Biochemist: The target is a putative sensory transduction regulator from Corynebacterium: MSTEFPLVTPERLTHILAGYGVVPEIDGDYLAAELDGLFLLMQIQAPQVMRMAVIRENVPIAAERFPELEAWSGFSNRMSMFGKTVVGSDADSGVFVRRDCAFPIRNGASDEQLQEWIDAGFESAFELFDALRFDLNLP

The starting binder is a nanobody: QVQLVESGGGLVQPGGSLRLSCAASRSISIMYKVGWYRQAPGKERESVASHLFSGRTNYADSVKGRFTISRDNAKNTVYLQMNSLKPEDTAVYYCTTNLGGFDPGSWGQGTQVTVSS

Predicted complex (target, then binder):
């Protein structure tokens, strides 16, 4: 016997994001928003997966310390049981750190599951950004 | 996945102006970054201008004050207004978009800008 939950949709995600004080821009299966200076991107990659990325740009770290940041991200990824850390640098975004998460949606999701997944994605990102500041002694 | 088509290039005399356009096949309102790069023969590709989701803009020092990037979300179009053109601005100009890491980003095929007397 299979159990089906409601499909994950942009409308349901928008409702949850409203609880964070965020109104996303929407294009089909993509949602983009800004929260407290962070960039949020979500994708409903039907039918299998919902992806969520949270990006902090302009990390206040000197350019010569970038190898230290790369090593830190490698350690973070080796120790993480949830999510992926990506770091980079360019002229436009400065030094950035991104936290990526993905959630299985093939069978839909209950309202409670969807809320918990989004909360976990944000918590994962915020905890990562706090660890970044502490571990690399940043302001 | 996103198709980008640049237009508006051409031959112009020093001191002249051109407006480049980039039509996108997907809404640019969700893009983390849209921008313009250029590549002159025998040189590495360089960033010219960018427009972030937050509304911030960035410019290469060599074009600051002369070039202006803008976007029109309703028309799905990114613009580069290029004023006070110099021979050093001669290059193929590429429009780019970046969704913030889910995709590798997209590039158009480019439009040639030639500044010559």
């Amino acid at each position: 016997m299979s159990t089906e939950f409601p499909l994950v949709t942009p409308e349901r995600l928008t409702h949850i994001l409203a609880g964070y004080g965020v109104v996303p821009e929407i294009d089909g299966d993509y949602l983009a928003a800004e929260l407290d200076g962070l960039f949020l991107l979500m994708q409903i990659q039907a039918p299998q997966v919902m992806r969520m990325a949270v990006i902090r740009e302009n990390v206040p770290i000197a350019a010569e310390r970038f190898p230290e940041l790369e090593a830190w991200s490698g350690f973070s990824n080796r120790m993480s049981m949830f999510g992926k850390t990506v770091v980079g640098s360019d002229a436009d975004s400065g030094v950035f750190v991104r936290r990526d998460c993905a959630f299985p949606i093939r069978n839909g999701a209950s309202d409670e599951q969807l809320q918990e997944w989004i909360d976990a994605g944000f918590e994962s990102a915020f905890e990562l950004f706090d660890a970044l500041r502490f571990d690399l002694n940043l302001p | 996945q996103v198709q980008l088509v640049e237009s508006g290039g051409g031959l112009v005399q020093p001191g002249g102006s051109l407006r480049l356009s980039c039509a996108a096949s997907r809404s640019i309102s969700i893009m983390y970054k849209v921008g313009w790069y250029r590549q002159a023969p025998g040189k590495e590709r360089e960033s010219v201008a960018s427009h972030l989701f937050s509304g911030r803009t960035n410019y290469a020092d060599s074009v600051k004050g002369r070039f202006t990037i803008s976007r029109d979300n309703a028309k799905n179009t990114v613009y580069l207004q290029m004023n006070s053109l110099k021979p050093e601005d001669t290059a193929v100009y590429y429009c780019t978009t970046n969704l913030g890491g889910f995709d590798p980003g997209s590039w158009g095929q480019g439009t040639q800008v030639t500044v010559s007397s």

Where does it sit?

Structural biologist: On a sheet where target Tyr30, Phe39, Leu41 and Ile55 offer hydrophobic surface, bordered by acidic Glu25, Asp27, Glu57, Asp90 and Asp92. Numbering is sequential along each chain, without an antibody scheme. The structures, and each change's effect on binding, are computed rather than measured.

Biochemist: With that design as the template, our running best, what does Y32P+F53L+F102M do in round one?

Structural biologist: It removes a ring from each CDR. Binder Tyr32 touches target Phe39 and hydrogen-bonds to Glu57 and Ser93, Phe53 covers target Ala32 through Glu34, and Phe102 lies against target Leu41 and Ala53. The combination is predicted to diminish binding sharply. No reliable pose emerges; lost aromatic packing is a plausible cause.

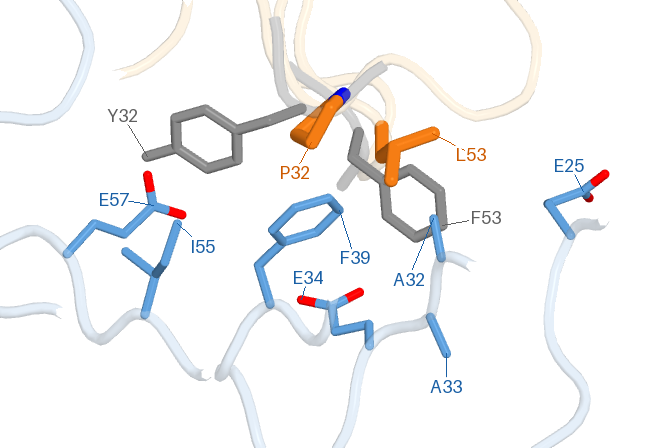
F53L and Y32P overlaid on the earlier pose near target Ala32, Phe39 and Glu57, with old side chains gray, new ones orange and target residues blue. In every panel, a dashed line is a polar contact in that particular model; the description keeps to bonds found in a majority of the models.

Biochemist: What about S27P+G101Y?

Structural biologist: Ser27 in CDR1 touches target Asp27, while Gly101 in CDR3 grazes target Arg98. Predicted binding diminishes greatly. The binder cannot be placed reliably, perhaps because adding proline and removing glycine restrict its loops.

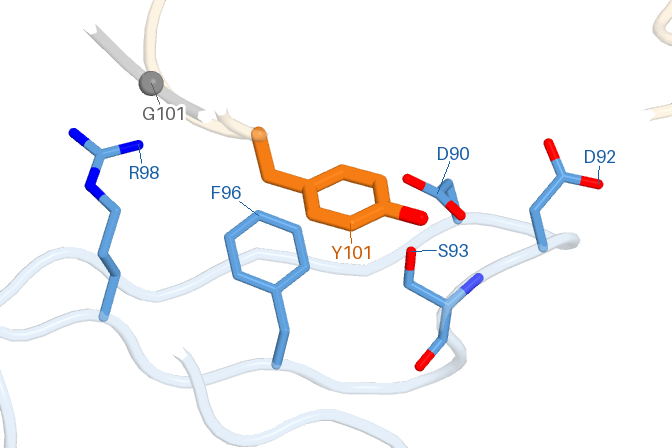
G101Y overlaid on the earlier pose near target Asp90, Phe96 and Arg98.

Biochemist: And S29A+I30W+F102W?

Structural biologist: Binder Ser29 touches target Glu25, Ile30 nestles against target Ile26, Tyr30 and Ala32, and Phe102 occupies the target's Leu41 patch. These replacements are predicted to diminish binding severely. There is no dependable pose, though the tryptophans may be too bulky.

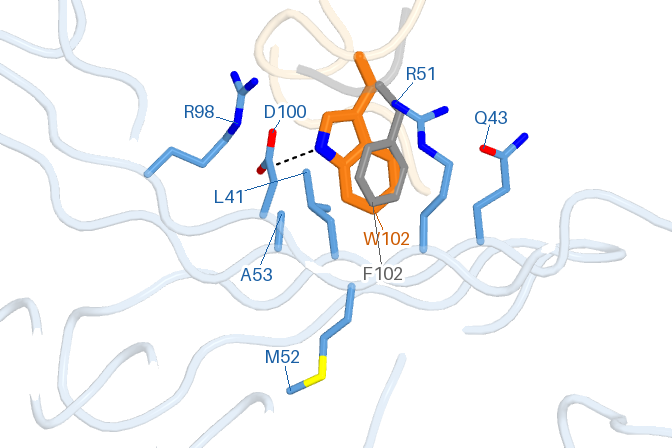
F102W beside target Leu41, Arg51 and Ala53.

Biochemist: How does I30F+S50K fare?

Structural biologist: Besides that nestled isoleucine, it replaces CDR2's Ser50, which hydrogen-bonds to target Asp92. Modelled binding diminishes steeply. With the pose uncertain, crowding is only a guess, but nearby acids evidently don't guarantee success for a design adding lysine.

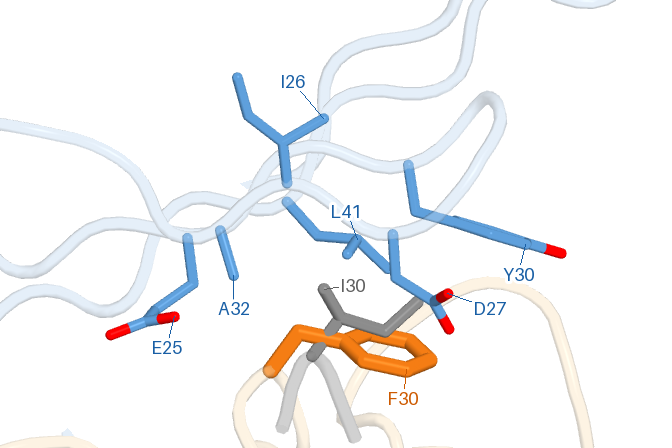
I30F beside target Ile26, Tyr30 and Ala32.

Biochemist: Round five is L52Y+R56Y. What happens?

Structural biologist: In CDR2, Leu52 only brushes target Glu57 and Asp92, and Arg56 forms a salt bridge with Glu57. The pair is predicted to boost binding greatly and becomes the template. Tyr52 rests against target Glu57 and Asn58, and Tyr56 hydrogen-bonds to that asparagine. Binder Tyr32 loses its hydrogen bonds but reaches target Ile55, while framework Tyr37 engages target Ala91. Broader contact with these loops probably outweighs the lost salt bridge, though neither replacement can be credited alone.

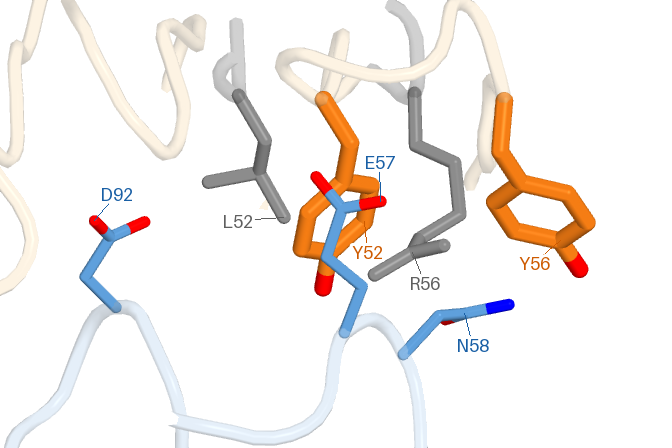
R56Y and L52Y beside target Glu57, Asn58 and Asp92.

Biochemist: What does M31L+F102Y+D103G do?

Structural biologist: Binder Met31 skims target Phe39, Phe102 covers the Leu41 patch, and Asp103 hydrogen-bonds to target Tyr30. Predicted binding is essentially unchanged, so the template stays. Leu31 remains peripheral, Tyr102 meets target Leu41, Ala53 and Arg98, and Gly103 makes no lasting contact. The lost bond may be dispensable, or offset by a new one from binder Gly100's backbone to target Arg98.

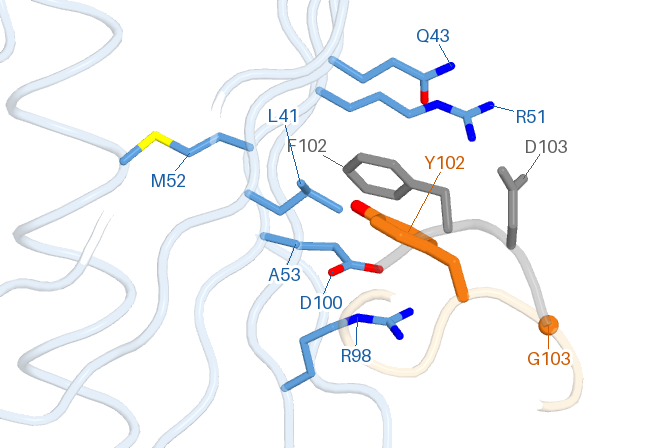
F102Y and D103G with target Leu41, Ala53 and Arg98.

Biochemist: And S29A+Y52G+D103E?

Structural biologist: Ser29 touches target Glu25, Tyr52 lies against target Glu57 and Asn58, and Asp103 bonds to target Tyr30. This set is predicted to boost binding and is carried forward. Ala29 and Glu103 preserve their predecessors' contacts, while Gly52 hardly reaches the target. Binder Tyr56, Gly100 and Phe102 gain contacts with target Glu57, Arg98 and Tyr30, respectively. That resettling may compensate for the missing ring, but the contacts don't clearly explain the gain.

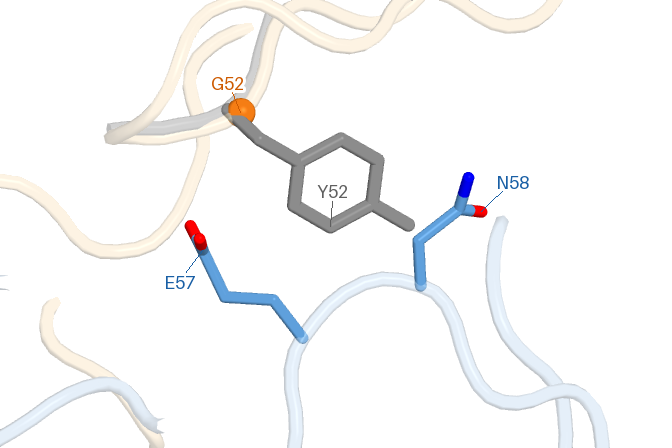
Y52G beside target Glu57 and Asn58.

Biochemist: What comes of G52Y+F53Y+N98E?

Structural biologist: Gly52 and CDR3's Asn98 merely graze target Glu57 and Asp90, respectively; Phe53 spans target Glu25, Ala32 through Glu34, and Phe39. The replacements are predicted to boost binding, giving a new template. Restored Tyr52 regains its packing and hydrogen-bonds to target Asp92. Tyr53 keeps the ring contacts and adds a hydrogen bond to target Ala32's backbone, while binder Tyr32 gains one to target Arg56's backbone. These bonds may explain the gain; Glu98, near the like-charged target Asp90, could simply be a passenger.

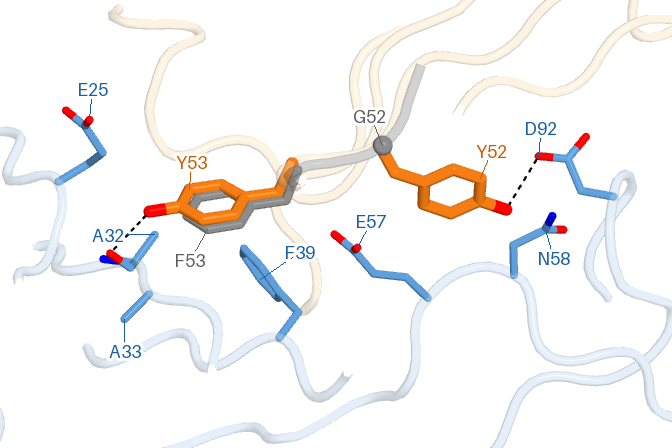
F53Y and G52Y with target Ala32, Glu57, Asn58 and Asp92.

Biochemist: How about Y52F+L99Q+F102I?

Structural biologist: Tyr52 bonds to target Asp92, CDR3's Leu99 touches target Tyr30 and Leu41, and Phe102 reaches from Leu41 to target Gln43 and Met52. Predicted binding diminishes sharply. Phe52 loses the bond, Gln99 makes only glancing contact, and Ile102 gives up Gln43 and Met52 while reaching target Arg98. Poorer hydrophobic coverage of the sheet probably contributes.

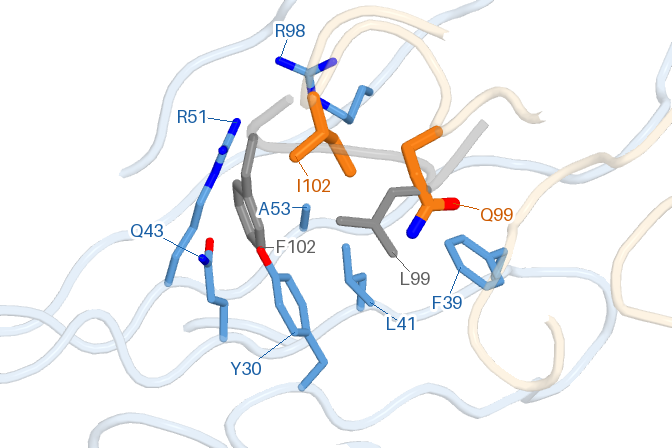
F102I and L99Q with target Tyr30, Leu41 and Ala53.

Biochemist: Round ten brings Y32F+Y52F+Y56R. What follows?

Structural biologist: Tyr32 bonds to target Arg56's backbone and Tyr52 to target Asp92, while Tyr56 now only skims the target. This round is predicted to diminish binding. Both phenylalanines still pack but lose those bonds, and binder Lys33 loses its salt bridge to target Asp90. Binder Arg56 again pairs with target Glu57, apparently without making up for those polar contacts.

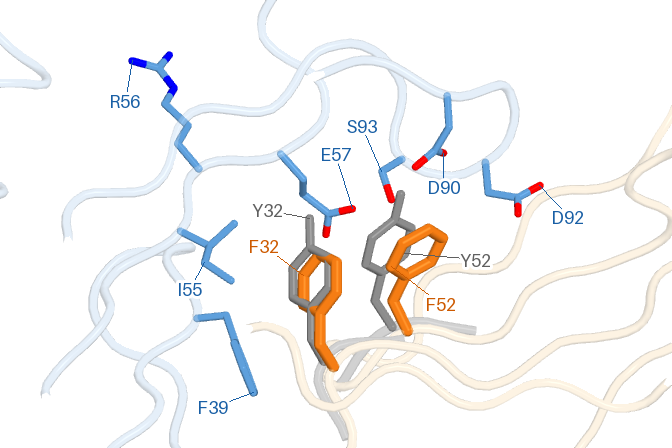
Y32F and Y52F with target Phe39, Arg56, Glu57 and Asp92.

Biochemist: And Y32L+Y53G+Y56T?

Structural biologist: Tyr32 lies against target Phe39, Ile55 and Glu57, Tyr53 covers the target's Ala32 strand, and Tyr56 is peripheral. Computed binding diminishes greatly. Leu32 retains packing without the backbone bond, while Gly53 and Thr56 scarcely touch anything. Uncovering that strand is probably a major cost.

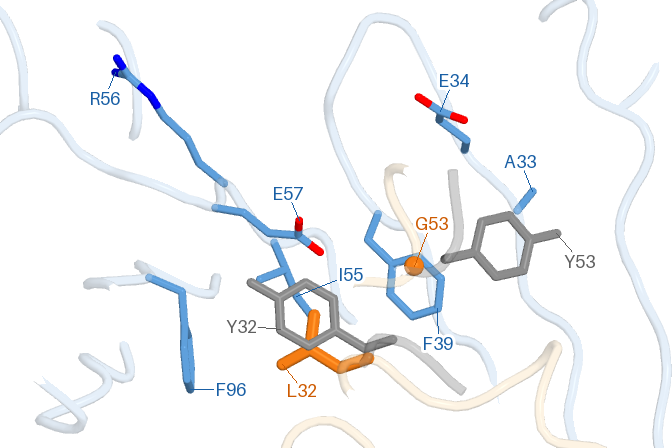
Y32L and Y53G near target Glu34, Phe39 and Ile55.

Biochemist: What does S27R+Y32A+L99I do?

Structural biologist: Ser27 touches target Asp27, Tyr32 spans target Phe39, Ile55 and Glu57, and Leu99 meets target Tyr30 and Leu41. The set is predicted to diminish binding severely. Arg27 gains a salt bridge to target Glu25 and Ile99 keeps leucine's partners, but Ala32 on the binder retains only Phe39. Losing the tyrosine may outweigh the added charge pair, though isoleucine's branching could also matter.

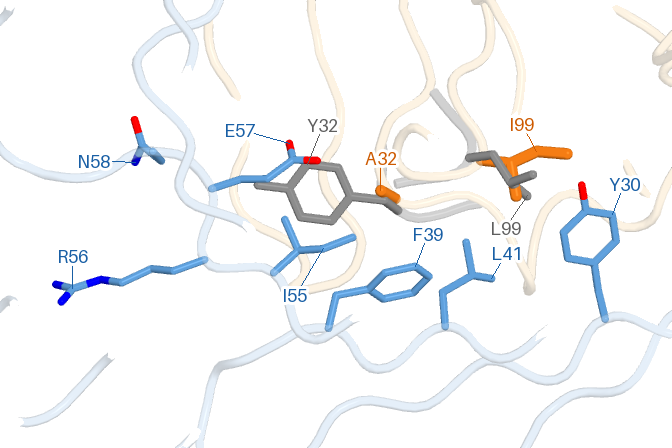
Y32A and L99I with target Tyr30, Phe39, Leu41 and Ile55.

Biochemist: What about S27T+Y53T+L99E?

Structural biologist: Ser27 rests on target Asp27, Tyr53 on the target's Ala32 strand, and Leu99 on target Tyr30 and Leu41. Expected binding diminishes steeply. Thr27 keeps its contact. Thr53 hydrogen-bonds to target Glu34 and Glu57 but sheds most of the ring's packing, and Glu99 shifts to target Phe96. Polar side chains seem poor substitutes on these surfaces.

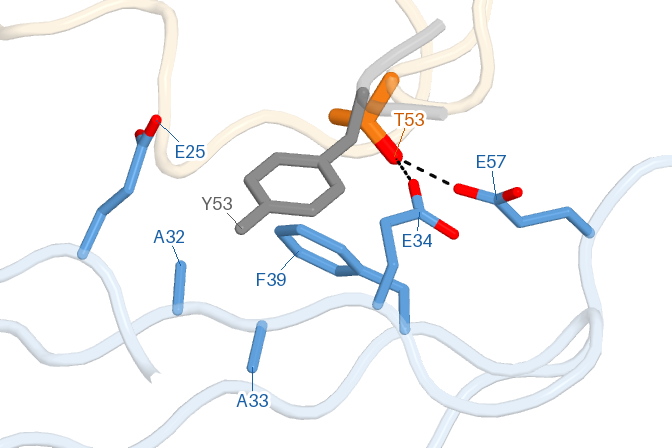
Y53T beside target Glu34, Phe39 and Glu57.

Biochemist: And Y52R+L99I+F102Y?

Structural biologist: Tyr52 bonds to target Asp92, while Leu99 and Phe102 share target Leu41. This combination is predicted to diminish binding greatly. Yet Arg52 forms a salt bridge with target Glu57, Ile99 keeps its partners, and Tyr102 bonds to the backbone of target Met52 and Ala53. The cost may lie elsewhere: the backbones of binder Tyr53 and Ser54 lose their bonds to Glu57. Tyr102 appears in a neutral round, so suspicion leans toward the other replacements.

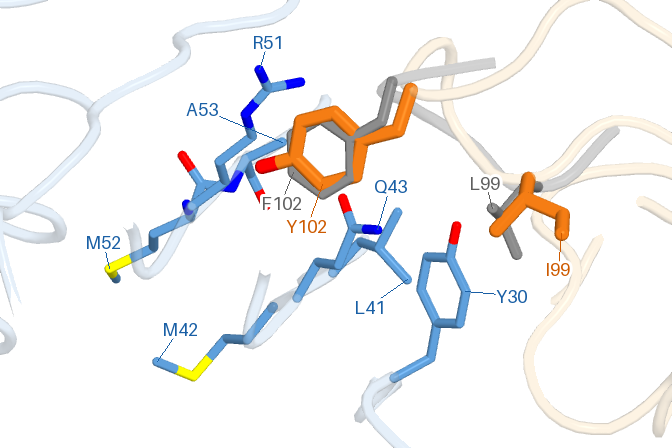
F102Y and L99I with target Tyr30, Leu41, Met52 and Ala53.

Biochemist: How does Y53S+Y56I+G101F fare?

Structural biologist: Tyr53 covers its strand, Tyr56 brushes target Glu57 and Asn58, and Gly101 skirts target Leu41, Ala53 and Arg98. Predicted binding diminishes sharply. No trustworthy pose results, but lost packing at 53 and crowding at 101 would both fit earlier rounds.

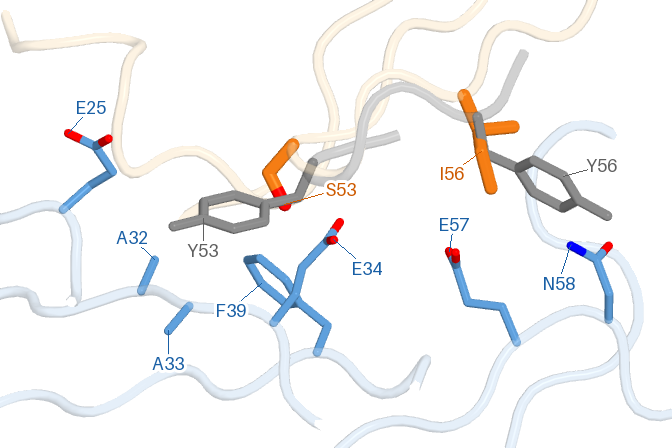
Y53S and Y56I near target Ala32, Phe39, Glu57 and Asn58.

Biochemist: What happens with L99F+G100R+F102V?

Structural biologist: Leu99 and Phe102 cover the target's Leu41 patch, with Gly100 lightly touching the sheet. These replacements are predicted to diminish binding severely. Arg100 forms a salt bridge with target Asp90, but Phe99 makes little contact and Val102 touches only target Leu41 and Arg98. Again, a new charge pair seems unable to repay lost packing.

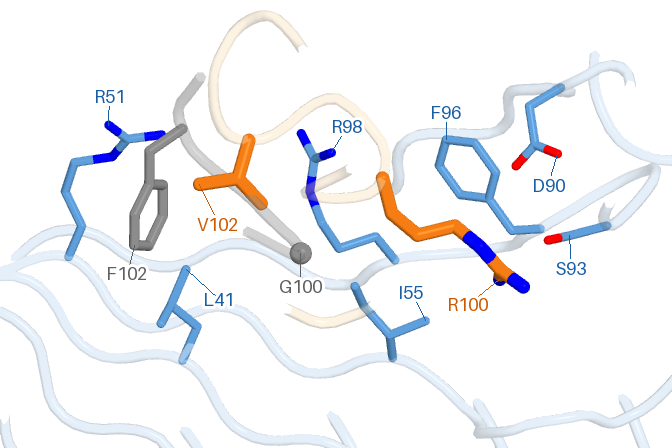
F102V and G100R with target Leu41, Asp90 and Arg98.

Biochemist: Which design comes out best overall?

Structural biologist: The template from round eight, carrying S29A+L52Y+F53Y+R56Y+N98E+D103E. Together these are predicted to boost binding greatly over the start, with a confidently modelled interface: QVQLVESGGGLVQPGGSLRLSCAASRSIAIMYKVGWYRQAPGKERESVASHYYSGYTNYADSVKGRFTISRDNAKNTVYLQMNSLKPEDTAVYYCTTELGGFEPGSWGQGTQVTVSS

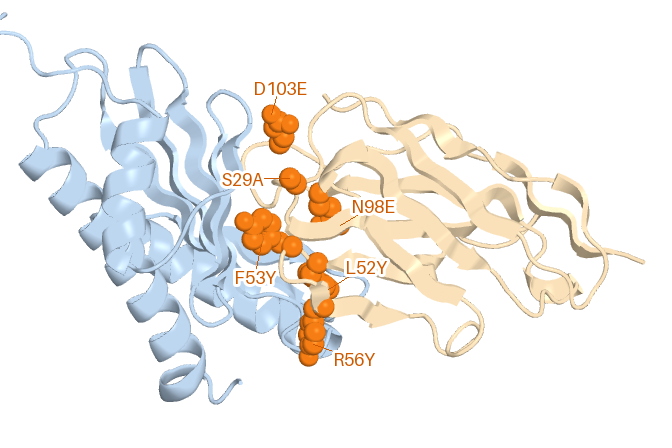
The whole final complex, with the target pale blue, the binder pale orange and side chains that differ from the start as orange spheres.

Biochemist: So what does this target want from a binder?

Structural biologist: The predictions favor hydrophobic coverage of its sheet, edged with hydrogen bonds. On the binder, that means aliphatic Ile30 and Leu99, a phenylalanine or possibly tyrosine at 102, and tyrosines at 32 and 53 that both pack and bond to target backbone. Tyrosines at 52 and 56 suit the target's Glu57 and Asn58 loop, although glycine at 52 also appears in an improved design. Binder Arg26 and Lys33 pair with the acidic rim.

The predictions disfavor shrinking the rings at 32, 53 or 102, making 99 polar, adding bulk at 30, 100 or 101, and trading packing or backbone bonds for extra salt bridges. Because every round combines replacements, these preferences remain inferences about individual positions.